# Substitutions in a minibinder against a pentapeptide repeat-containing protein

The target was a pentapeptide repeat-containing protein.

Target sequence: MTPAELKTVLDAHALWLRGDPAGKRANLRYTNLSDANLSDANLSDANLSDANLTYANLSEANLRHANLRHAKNLNPLTAARLSITPEGRLIGWKKCLGGVIVKLAVPEEARRSNATGRKCRAEGAEVLEVHGGDVGVSLHDGTTEYRVGQTVRCHKWCEDRWAECGGGIHFYLTREEAEVH

Starting binder sequence: QEIMISKKEAIELLEKNGFKLQKEEKRKGENAPDRIYYMHKGDHSVRFYVDRNDETDDFYDVLDAIEDAQ

Predicted complex (target, then binder):
């Protein structure tokens, strides 16, 4: 993609973000953005899935809720700046069927990640507390149970950090975020 | 390459593959004009953006979600 073509896409995206009917959400899926200058770009909600970001300059770019699924060679510092899941034992919160809220502990050894938003996932978690019922039942499958003292594990951990809704035990860092989700 | 499909077509395709509509929303605080649709199958989910004409250019992302959930 040429710099002029990229500018056209980003200008339309800026209009879209402001609600201008002439605007269009950036769809940069499968785009070669190697060496692209995206510094200070507002890429919020942009589709960057499968994009080639090798040596792309994303300094001060807003990537909140951008789709980075299968994106290639995102700068490690940019990836680190998007992370909200620290190492070690991690407390999280999950909304279940019927408004039941569960408090989870992600063990130190369990993999965890977030993509470009605040929805987190882990390969497993221990259930510490269940609020509003005797058992939490997963909203997503209606069968996975969360009971105090149990460790719940995902069937298959999704290796792509940027697949926000990939395989994993999904949670939020605060109860308030879980409750409104 | 963008392919435009209708909201109805996207939802029907996902439902045919075991996904269920969870919610639709307009993003708070960013003043974006599109509505966002969330579909779930087990722990898998997908979101896609629907414009003012009830169309989405997220067709391949919908297909990716279906593949990931298999």
């Amino acid at each position: 993609m040429t710099p002029a073509e990229l500018k056209t896409v980003l200008d339309a995206h800026a209009l879209w973000l402001r609600g201008d009917p002439a605007g269009k959400r950036a769809n940069l899926r499968y785009t070669n953005l190697s060496d692209a200058n995206l510094s200070d770009a507002n890429l919020s909600d942009a589709n960057l899935s499968d994009a080639n970001l090798t040596y792309a300059n994303l300094s001060e770019a807003n990537l909140r809720h951008a789709n980075l699924r299968h994106a290639k060679n995102l700068n490690p510092l940019t990836a680190a700046r998007l992370s909200i899941t620290p190492e070690g034992r991690l407390i999280g919160w999950k909304k279940c069927l019927g408004g039941v809220i569960v408090k989870l502990a992600v063990p130190e050894e369990a993999r965890r990640s977030n993509a470009t938003g605040r929805k987190c996932r882990a390969e497993g978690a221990e259930v510490l507390e269940v609020h509003g019922g005797d058992v939490g039942v997963s909203l997503h499958d209606g069968t996975t149970e969360y009971r105090v003292g149990q460790t719940v594990r995902c069937h298959k951990w999704c290796e792509d950090r940027w697949a926000e809704c990939g395989g994993g035990i999904h949670f939020y860092l605060t109860r308030e975020e879980a409750e409104v989700h | 390459q963008e392919i435009m499909i209708s909201k109805k077509e996207a939802i029907e395709l996902l439902e045919k593959n075991g996904f269920k509509l969870q919610k639709e929303e307009k993003r708070k605080g960013e003043n974006a004009p599109d509505r966002i649709y969330y579909m779930h199958k087990g722990d898998h989910s997908v979101r896609f953006y629907v414009d003012r004409n009830d169309e989405t250019d997220d067709f391949y992302d919908v297909l990716d979600a279906i593949e990931d959930a298999q």

All structures and binding changes described here were predicted by computation, not observed in experiments.

## Asp43→Glu

Asp43→Glu left predicted binding essentially unchanged. In a binder loop, Asp43 had only grazed the target around His140 and His170. The longer glutamate formed a salt bridge with the target's Lys94 and hydrogen bonds to its Ser138 and His170, but these brought no net benefit, and the starting design was kept.

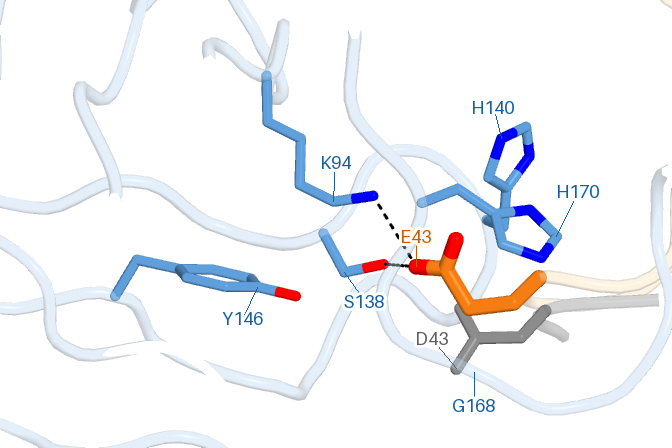
Asp43→Glu near the target's Lys94, Ser138 and His170, with the old side chain gray, the new one orange and target residues blue. Dashes in these pictures mark polar contacts in a single prediction; a bond that most other predictions lack is treated as absent in the text.

## Gly42→Lys/Arg47→Leu/Tyr49→Gln

Gly42→Lys/Arg47→Leu/Tyr49→Gln gave a large predicted loss, and the mutant could not be placed reliably on the target. On the binder's third strand, Arg47 had hydrogen-bonded to the backbone of the target's His65 and paired with its Glu164, while Tyr49 had rested against its Trp16, Arg25 and Asp45. Removing both the charge and the ring plausibly weakened this strand's hold, although the lysine in the preceding loop may also have contributed.

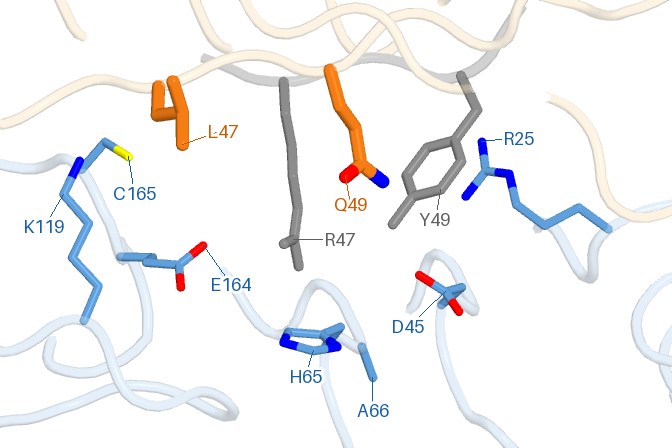
Arg47→Leu and Tyr49→Gln, laid onto the earlier pose, near the target's Arg25, Asp45, His65 and Glu164.

## Arg27→Lys/Asp61→Glu/Asp64→His

With Arg27→Lys/Asp61→Glu/Asp64→His, predicted binding stayed about level. The binder shifted, and its loop residue 27 traded a salt bridge with the target's Asp45 for packing on Trp16. In the binder's second helix, positions 61 and 64 gave up salt bridges to the target's arginines, but histidine also removed a negative charge from beside the target's Asp50. Gains and losses may have cancelled, and nothing was carried forward.

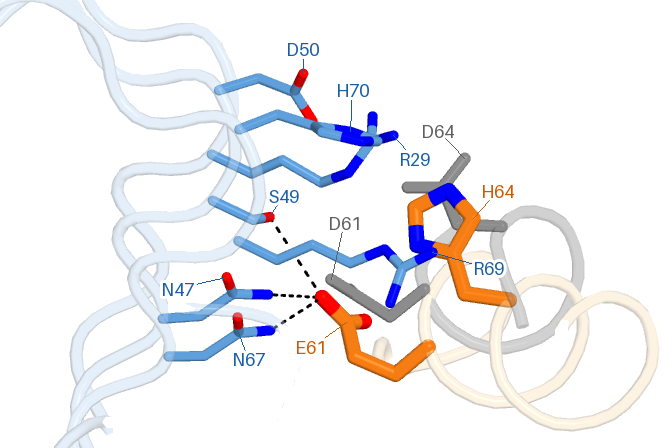
Asp61→Glu and Asp64→His near the target's Arg29, Asn47, Asp50 and Arg69.

## Glu2→Lys/Arg27→Glu/Asp43→Glu

The predicted effect of Glu2→Lys/Arg27→Glu/Asp43→Glu was negative, and no dependable pose emerged. The binder's Glu2 had paired with the target's Lys24, and its Arg27 with the target's Asp45. Because Asp43→Glu had been tolerated alone, the charge reversals were the likelier cause: each would put like charges where a salt bridge had been.

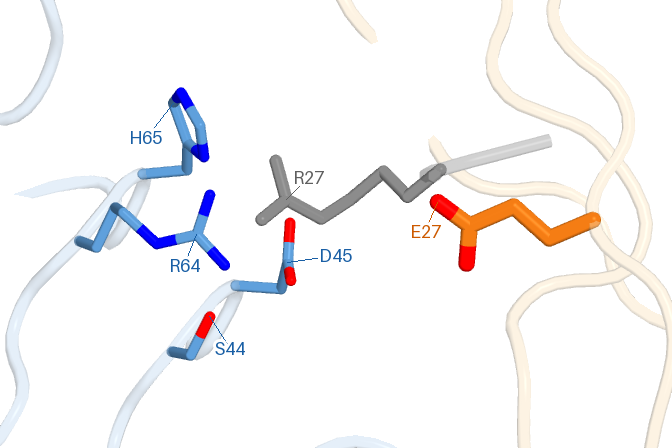
Arg27→Glu, laid onto the earlier pose, near the target's Asp45, Arg64 and His65.

## His44→Tyr

His44→Tyr produced a large predicted gain. On the third strand, histidine had made only glancing contact with the target's Cys165, Gly166 and Gly167. Tyrosine packed against the target's His140, Cys165 and His170, suggesting that the larger ring filled this site better.

The binder also settled into a new position. Its His40 moved from the target's His140 to His181, the backbone of its Gly42 hydrogen-bonded to that same His181, and its Asp43 paired with the target's Lys94. Although the binder's Arg47 lost its salt bridge to the target's Glu164, this mutant became the best design so far.

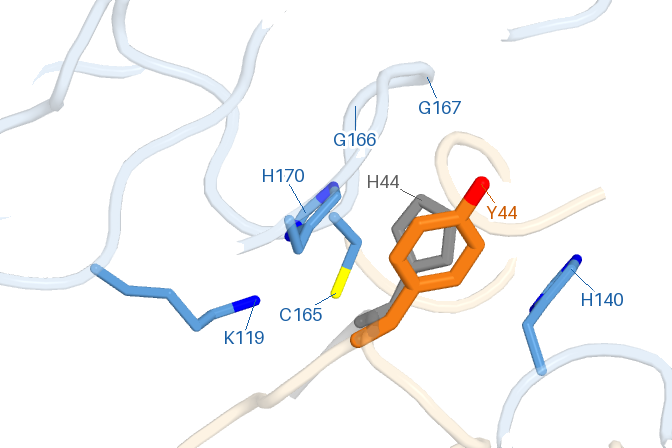
His44→Tyr, with the old binder laid onto the new pose, among the target's His140, Cys165 and His170.

## Glu2→Pro/Arg35→Lys/Tyr60→Glu

Glu2→Pro/Arg35→Lys/Tyr60→Glu reduced predicted binding relative to the Tyr44 design. Near the binder's N-terminus, proline exchanged a salt bridge with the target's Lys24 for packing on its Asn27. Glu60, in the second helix, kept tyrosine's contact with the target's Arg29 and added a salt bridge to it. Neither residue at binder position 35 touched the target consistently. The binder's Gly42 lost its bond to the target's His181, but the contacts did not clearly explain the decline.

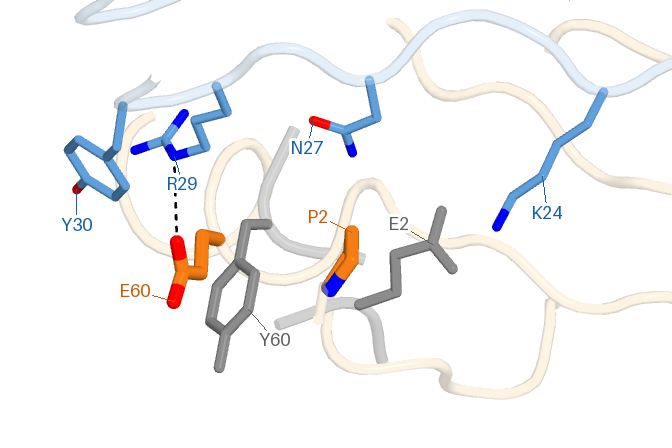
Glu2→Pro and Tyr60→Glu near the target's Lys24, Asn27, Arg29 and Tyr30.

## Tyr44→His/Tyr60→Asp/Asp61→Asn

Tyr44→His/Tyr60→Asp/Asp61→Asn was expected to hurt considerably. Histidine again scarcely reached the target, and the neighbouring binder loop let go of the target's His181 and Lys94. The binder's Asp60 still lay against the target's Arg29, while neutral Asn61 offered that arginine a hydrogen bond in place of a salt bridge. Undoing the tyrosine at 44 probably accounted for much of the loss, though the helix changes were not tested separately.

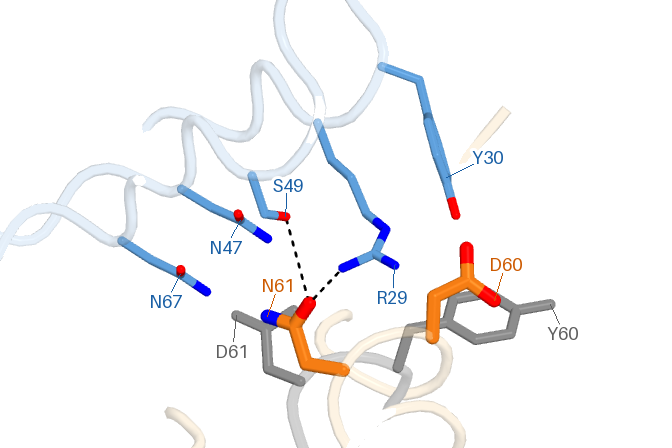
Tyr60→Asp and Asp61→Asn near the target's Arg29, Asn47 and Ser49.

## Glu30→Asp/Asp43→Ala/Arg52→Met

A large predicted loss followed Glu30→Asp/Asp43→Ala/Arg52→Met, all in binder loops. Asp43 had paired with the target's Lys94, bonded through its backbone to Lys119 and packed on His170, whereas alanine merely brushed the surface. Met52 lacked arginine's hydrogen bond to the backbone of the target's Pro21, and position 30 had little contact to lose. The binder shifted away from the target's His181, and the missing aspartate was a plausible, but not isolated, cause.

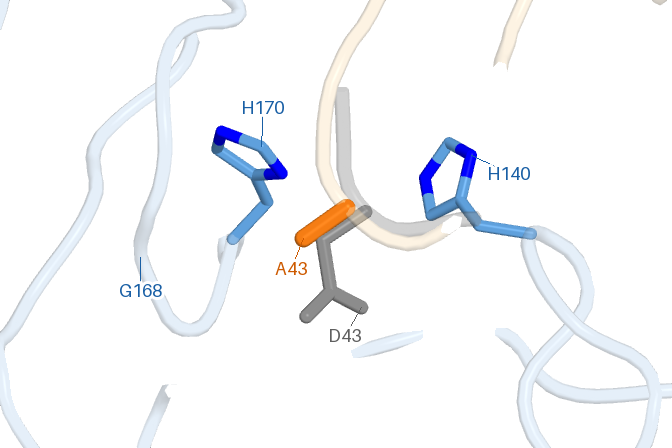
Asp43→Ala, with the old binder laid onto the new pose, near the target's His140, Gly168 and His170.

## Arg52→Lys

Arg52→Lys made no appreciable difference to predicted binding. Lysine lost the hydrogen bond to the target's Pro21, while the binder's Ala32 gained a backbone bond to the target's Gly19. The arginine's contact therefore seemed dispensable, or easily offset. The best design so far kept Arg52.

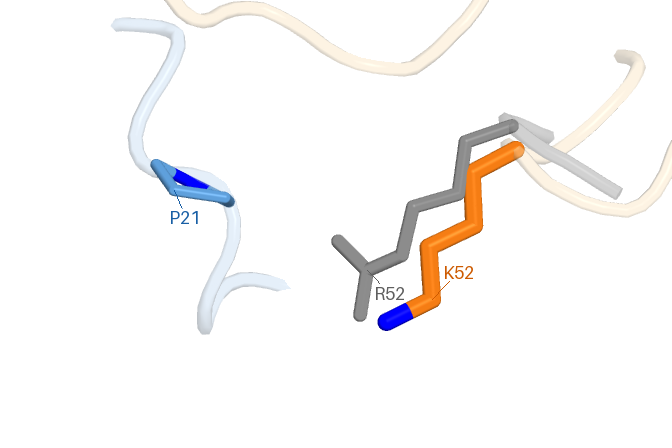
Arg52→Lys beside the target's Pro21.

## Asp43→Trp

Predicted binding fell sharply with Asp43→Trp. Tryptophan packed on the target's Ile169 but gave up aspartate's contacts with Lys94, Lys119 and His170. The binder moved, separating its Tyr44 from the target's His140 and its His40 and Gly42 from the target's His181. Together with the alanine and glutamate mutants, this suggested that an acidic side chain helped seat the loop in a way that hydrophobic bulk could not.

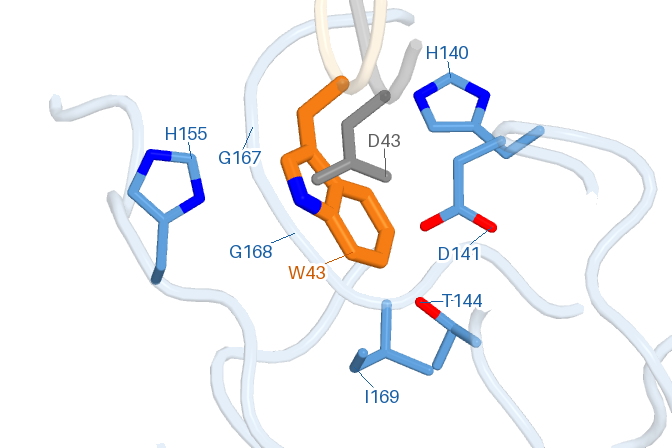
Asp43→Trp, with the old binder laid onto the new pose, near the target's His140, Asp141 and Ile169.

## Asp68→Arg

For Asp68→Arg, the predicted effect was strongly negative. Near the end of the second helix, Asp68 had formed a salt bridge with the target's Arg69 and packed against its Cys165. The substitution placed a positive charge next to Arg69, presumably turning attraction into repulsion. The binder's contacts with the target's His181 disappeared too.

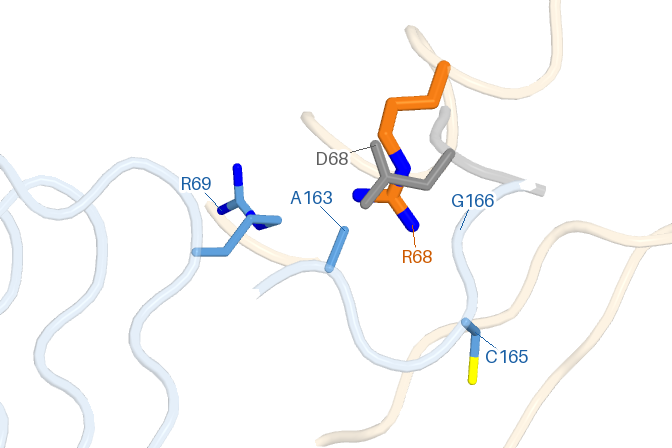
Asp68→Arg near the target's Arg69 and Cys165.

## Asn31→Phe/Ala32→Asn/Asp68→Trp

Asn31→Phe/Ala32→Asn/Asp68→Trp greatly reduced predicted binding. In a binder loop, Phe31 remained marginal to the interface, while Asn32 added contact with the target's Trp16. Trp68 lay against the target's Arg69, His70 and Cys158 but could not form a salt bridge. The binder shifted, and its Tyr44 left the target's Cys165. The result was consistent with a preference for negative charge at 68, although the loop substitutions may have shared responsibility.

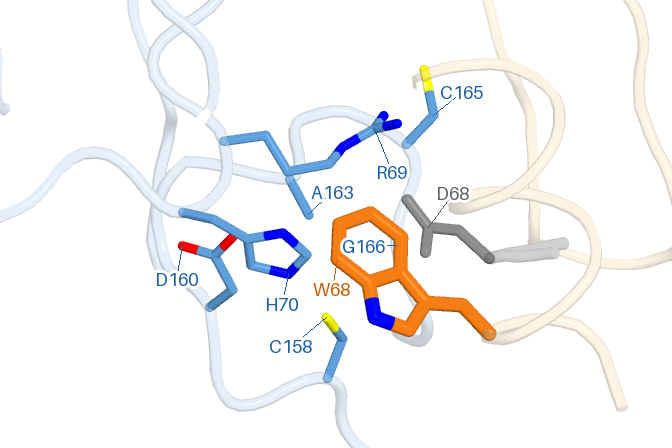
Asp68→Trp near the target's Arg69, His70, Cys158 and Cys165.

## Asp61→Tyr

Asp61→Tyr was expected to hurt badly, and the modelled placement of the binder became uncertain. Aspartate had paired with the target's Arg29 and hydrogen-bonded to its Asn47 and Asn67. A bulky, uncharged ring probably fitted poorly into this polar cluster.

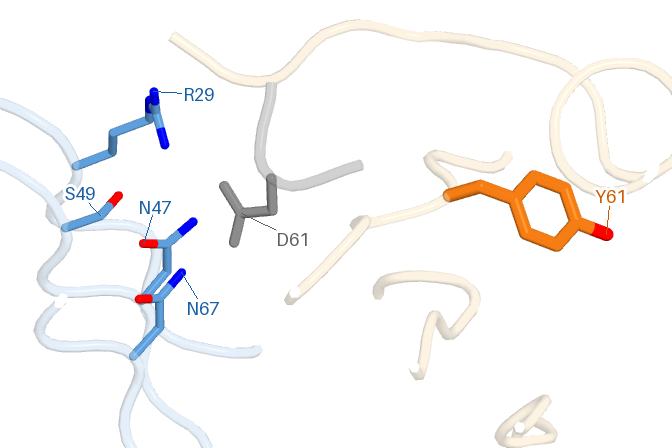
Asp61→Tyr, laid onto the earlier pose, among the target's Arg29, Asn47, Ser49 and Asn67.

## Ala32→Ile/Asp34→Ser/Asp64→Glu

Ala32→Ile/Asp34→Ser/Asp64→Glu led to a substantial predicted loss. Ile32 made less contact with the target's Gly19 than alanine had, and Ser34 preserved the hydrogen bond to its Trp16. Glu64 paired with the target's Arg29 and Arg69 but remained near its Asp50. These modest local changes did not explain the size of the loss, though the binder also shifted and released the target's His181 and Lys94.

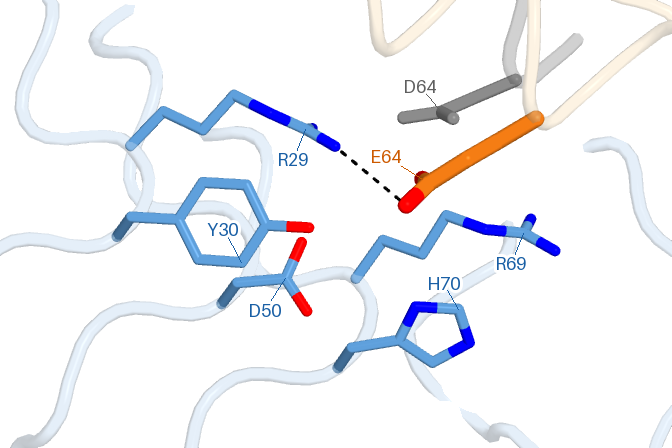
Asp64→Glu near the target's Arg29, Asp50 and Arg69.

## Pro33→Val/Tyr60→Phe/Asp68→Arg

Pro33→Val/Tyr60→Phe/Asp68→Arg lowered predicted binding. The binder's loop residue 33 hardly engaged the target in either form, and Phe60 packed on the target's Arg29 as tyrosine had. Arg68 hydrogen-bonded to the target's His70 but again sat beside its Arg69, and the binder moved. Having been unfavorable alone, this arginine was the main suspect; the contacts did not show why the loss was smaller here.

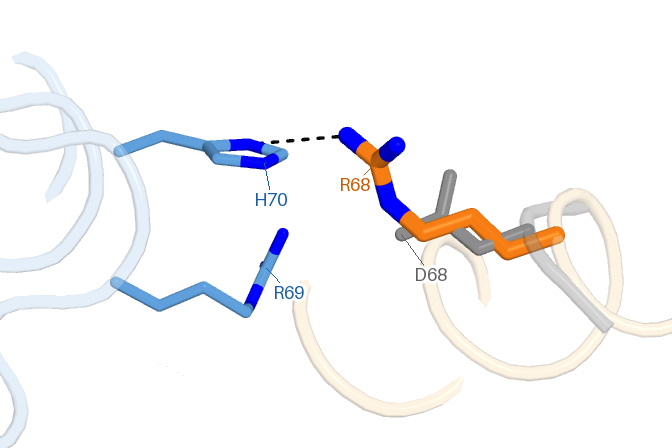
Asp68→Arg, with the old binder laid onto the new pose, near the target's Arg69 and His70.

## Glu2→Pro/Tyr60→Glu/Asp61→Glu

Glu2→Pro/Tyr60→Glu/Asp61→Glu improved predicted binding and became the best design so far. Pro2 packed on the target's Asn27 in place of the salt bridge to Lys24. Glu60 stayed against the target's Arg29 and hydrogen-bonded to its Tyr30. Glu61 gave up the bond to the target's Asn67 but kept those to Arg29 and Asn47, and now packed against both.

Pro2 and Glu60 had earlier appeared in an unfavorable mutant with Arg35→Lys, and Glu61 in a neutral one. The longer acid at 61 may have suited this setting, but no substitution could be credited alone.

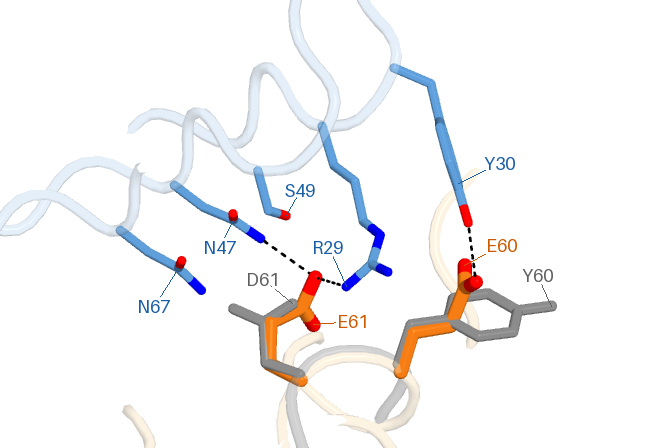
Tyr60→Glu and Asp61→Glu near the target's Arg29, Tyr30, Asn47 and Asn67.

## Arg27→Tyr/Glu30→Asn/Glu61→Asp

The predicted effect of Arg27→Tyr/Glu30→Asn/Glu61→Asp was markedly negative. Tyr27 still packed on the target's Trp16 but reduced the salt bridge with its Asp45 to a hydrogen bond, and Asn30 lost touch with its Gly19. Asp61 kept the salt bridge to the target's Arg29 without glutamate's packing. Contacts with the target's His181 also vanished. Since aspartate had served at 61 before, the loop substitutions may well have contributed.

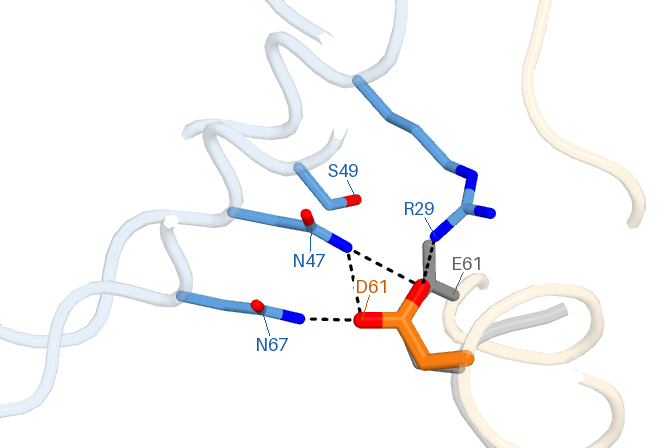
Glu61→Asp near the target's Arg29, Asn47 and Asn67.

## What the predictions favor

The best design overall carried Glu2→Pro/His44→Tyr/Tyr60→Glu/Asp61→Glu. Its predicted binding was greatly improved over the start, and its interface was modelled with confidence.

Final binder sequence: QPIMISKKEAIELLEKNGFKLQKEEKRKGENAPDRIYYMHKGDYSVRFYVDRNDETDDFEEVLDAIEDAQ

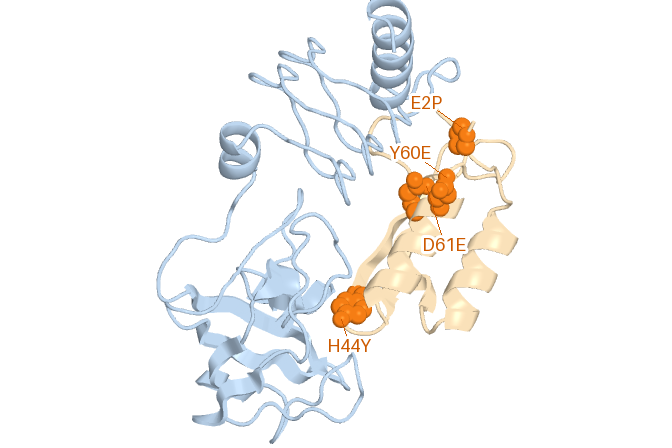
The final complex, with the target pale blue, the binder pale orange and the side chains that differ from the start as orange spheres.

The predictions most clearly favored tyrosine at binder position 44, against the target's His140, Cys165 and His170, with an acid at 43 facing the target's Lys94. This arrangement brought the binder's His40 and Gly42 to the target's His181, contacts that many unfavorable mutants lost.

They also favored an acidic second helix facing the target's Arg29 and Arg69, with glutamate or aspartate at 61 and aspartate at 68. Glu60 and Pro2 were supported only in combination. Keeping the binder's Arg27, Arg47 and Tyr49, near the target's Trp16, Asp45 and His65, appeared prudent, although none was tested alone. Position 52 tolerated lysine.

The changes to avoid, according to the predictions, were large aromatic residues at 43 or 61, positive charge at 68 and, less certainly, charge reversals at 2 and 27. New contacts often failed to help when the binder slipped from the pose it had adopted with Tyr44.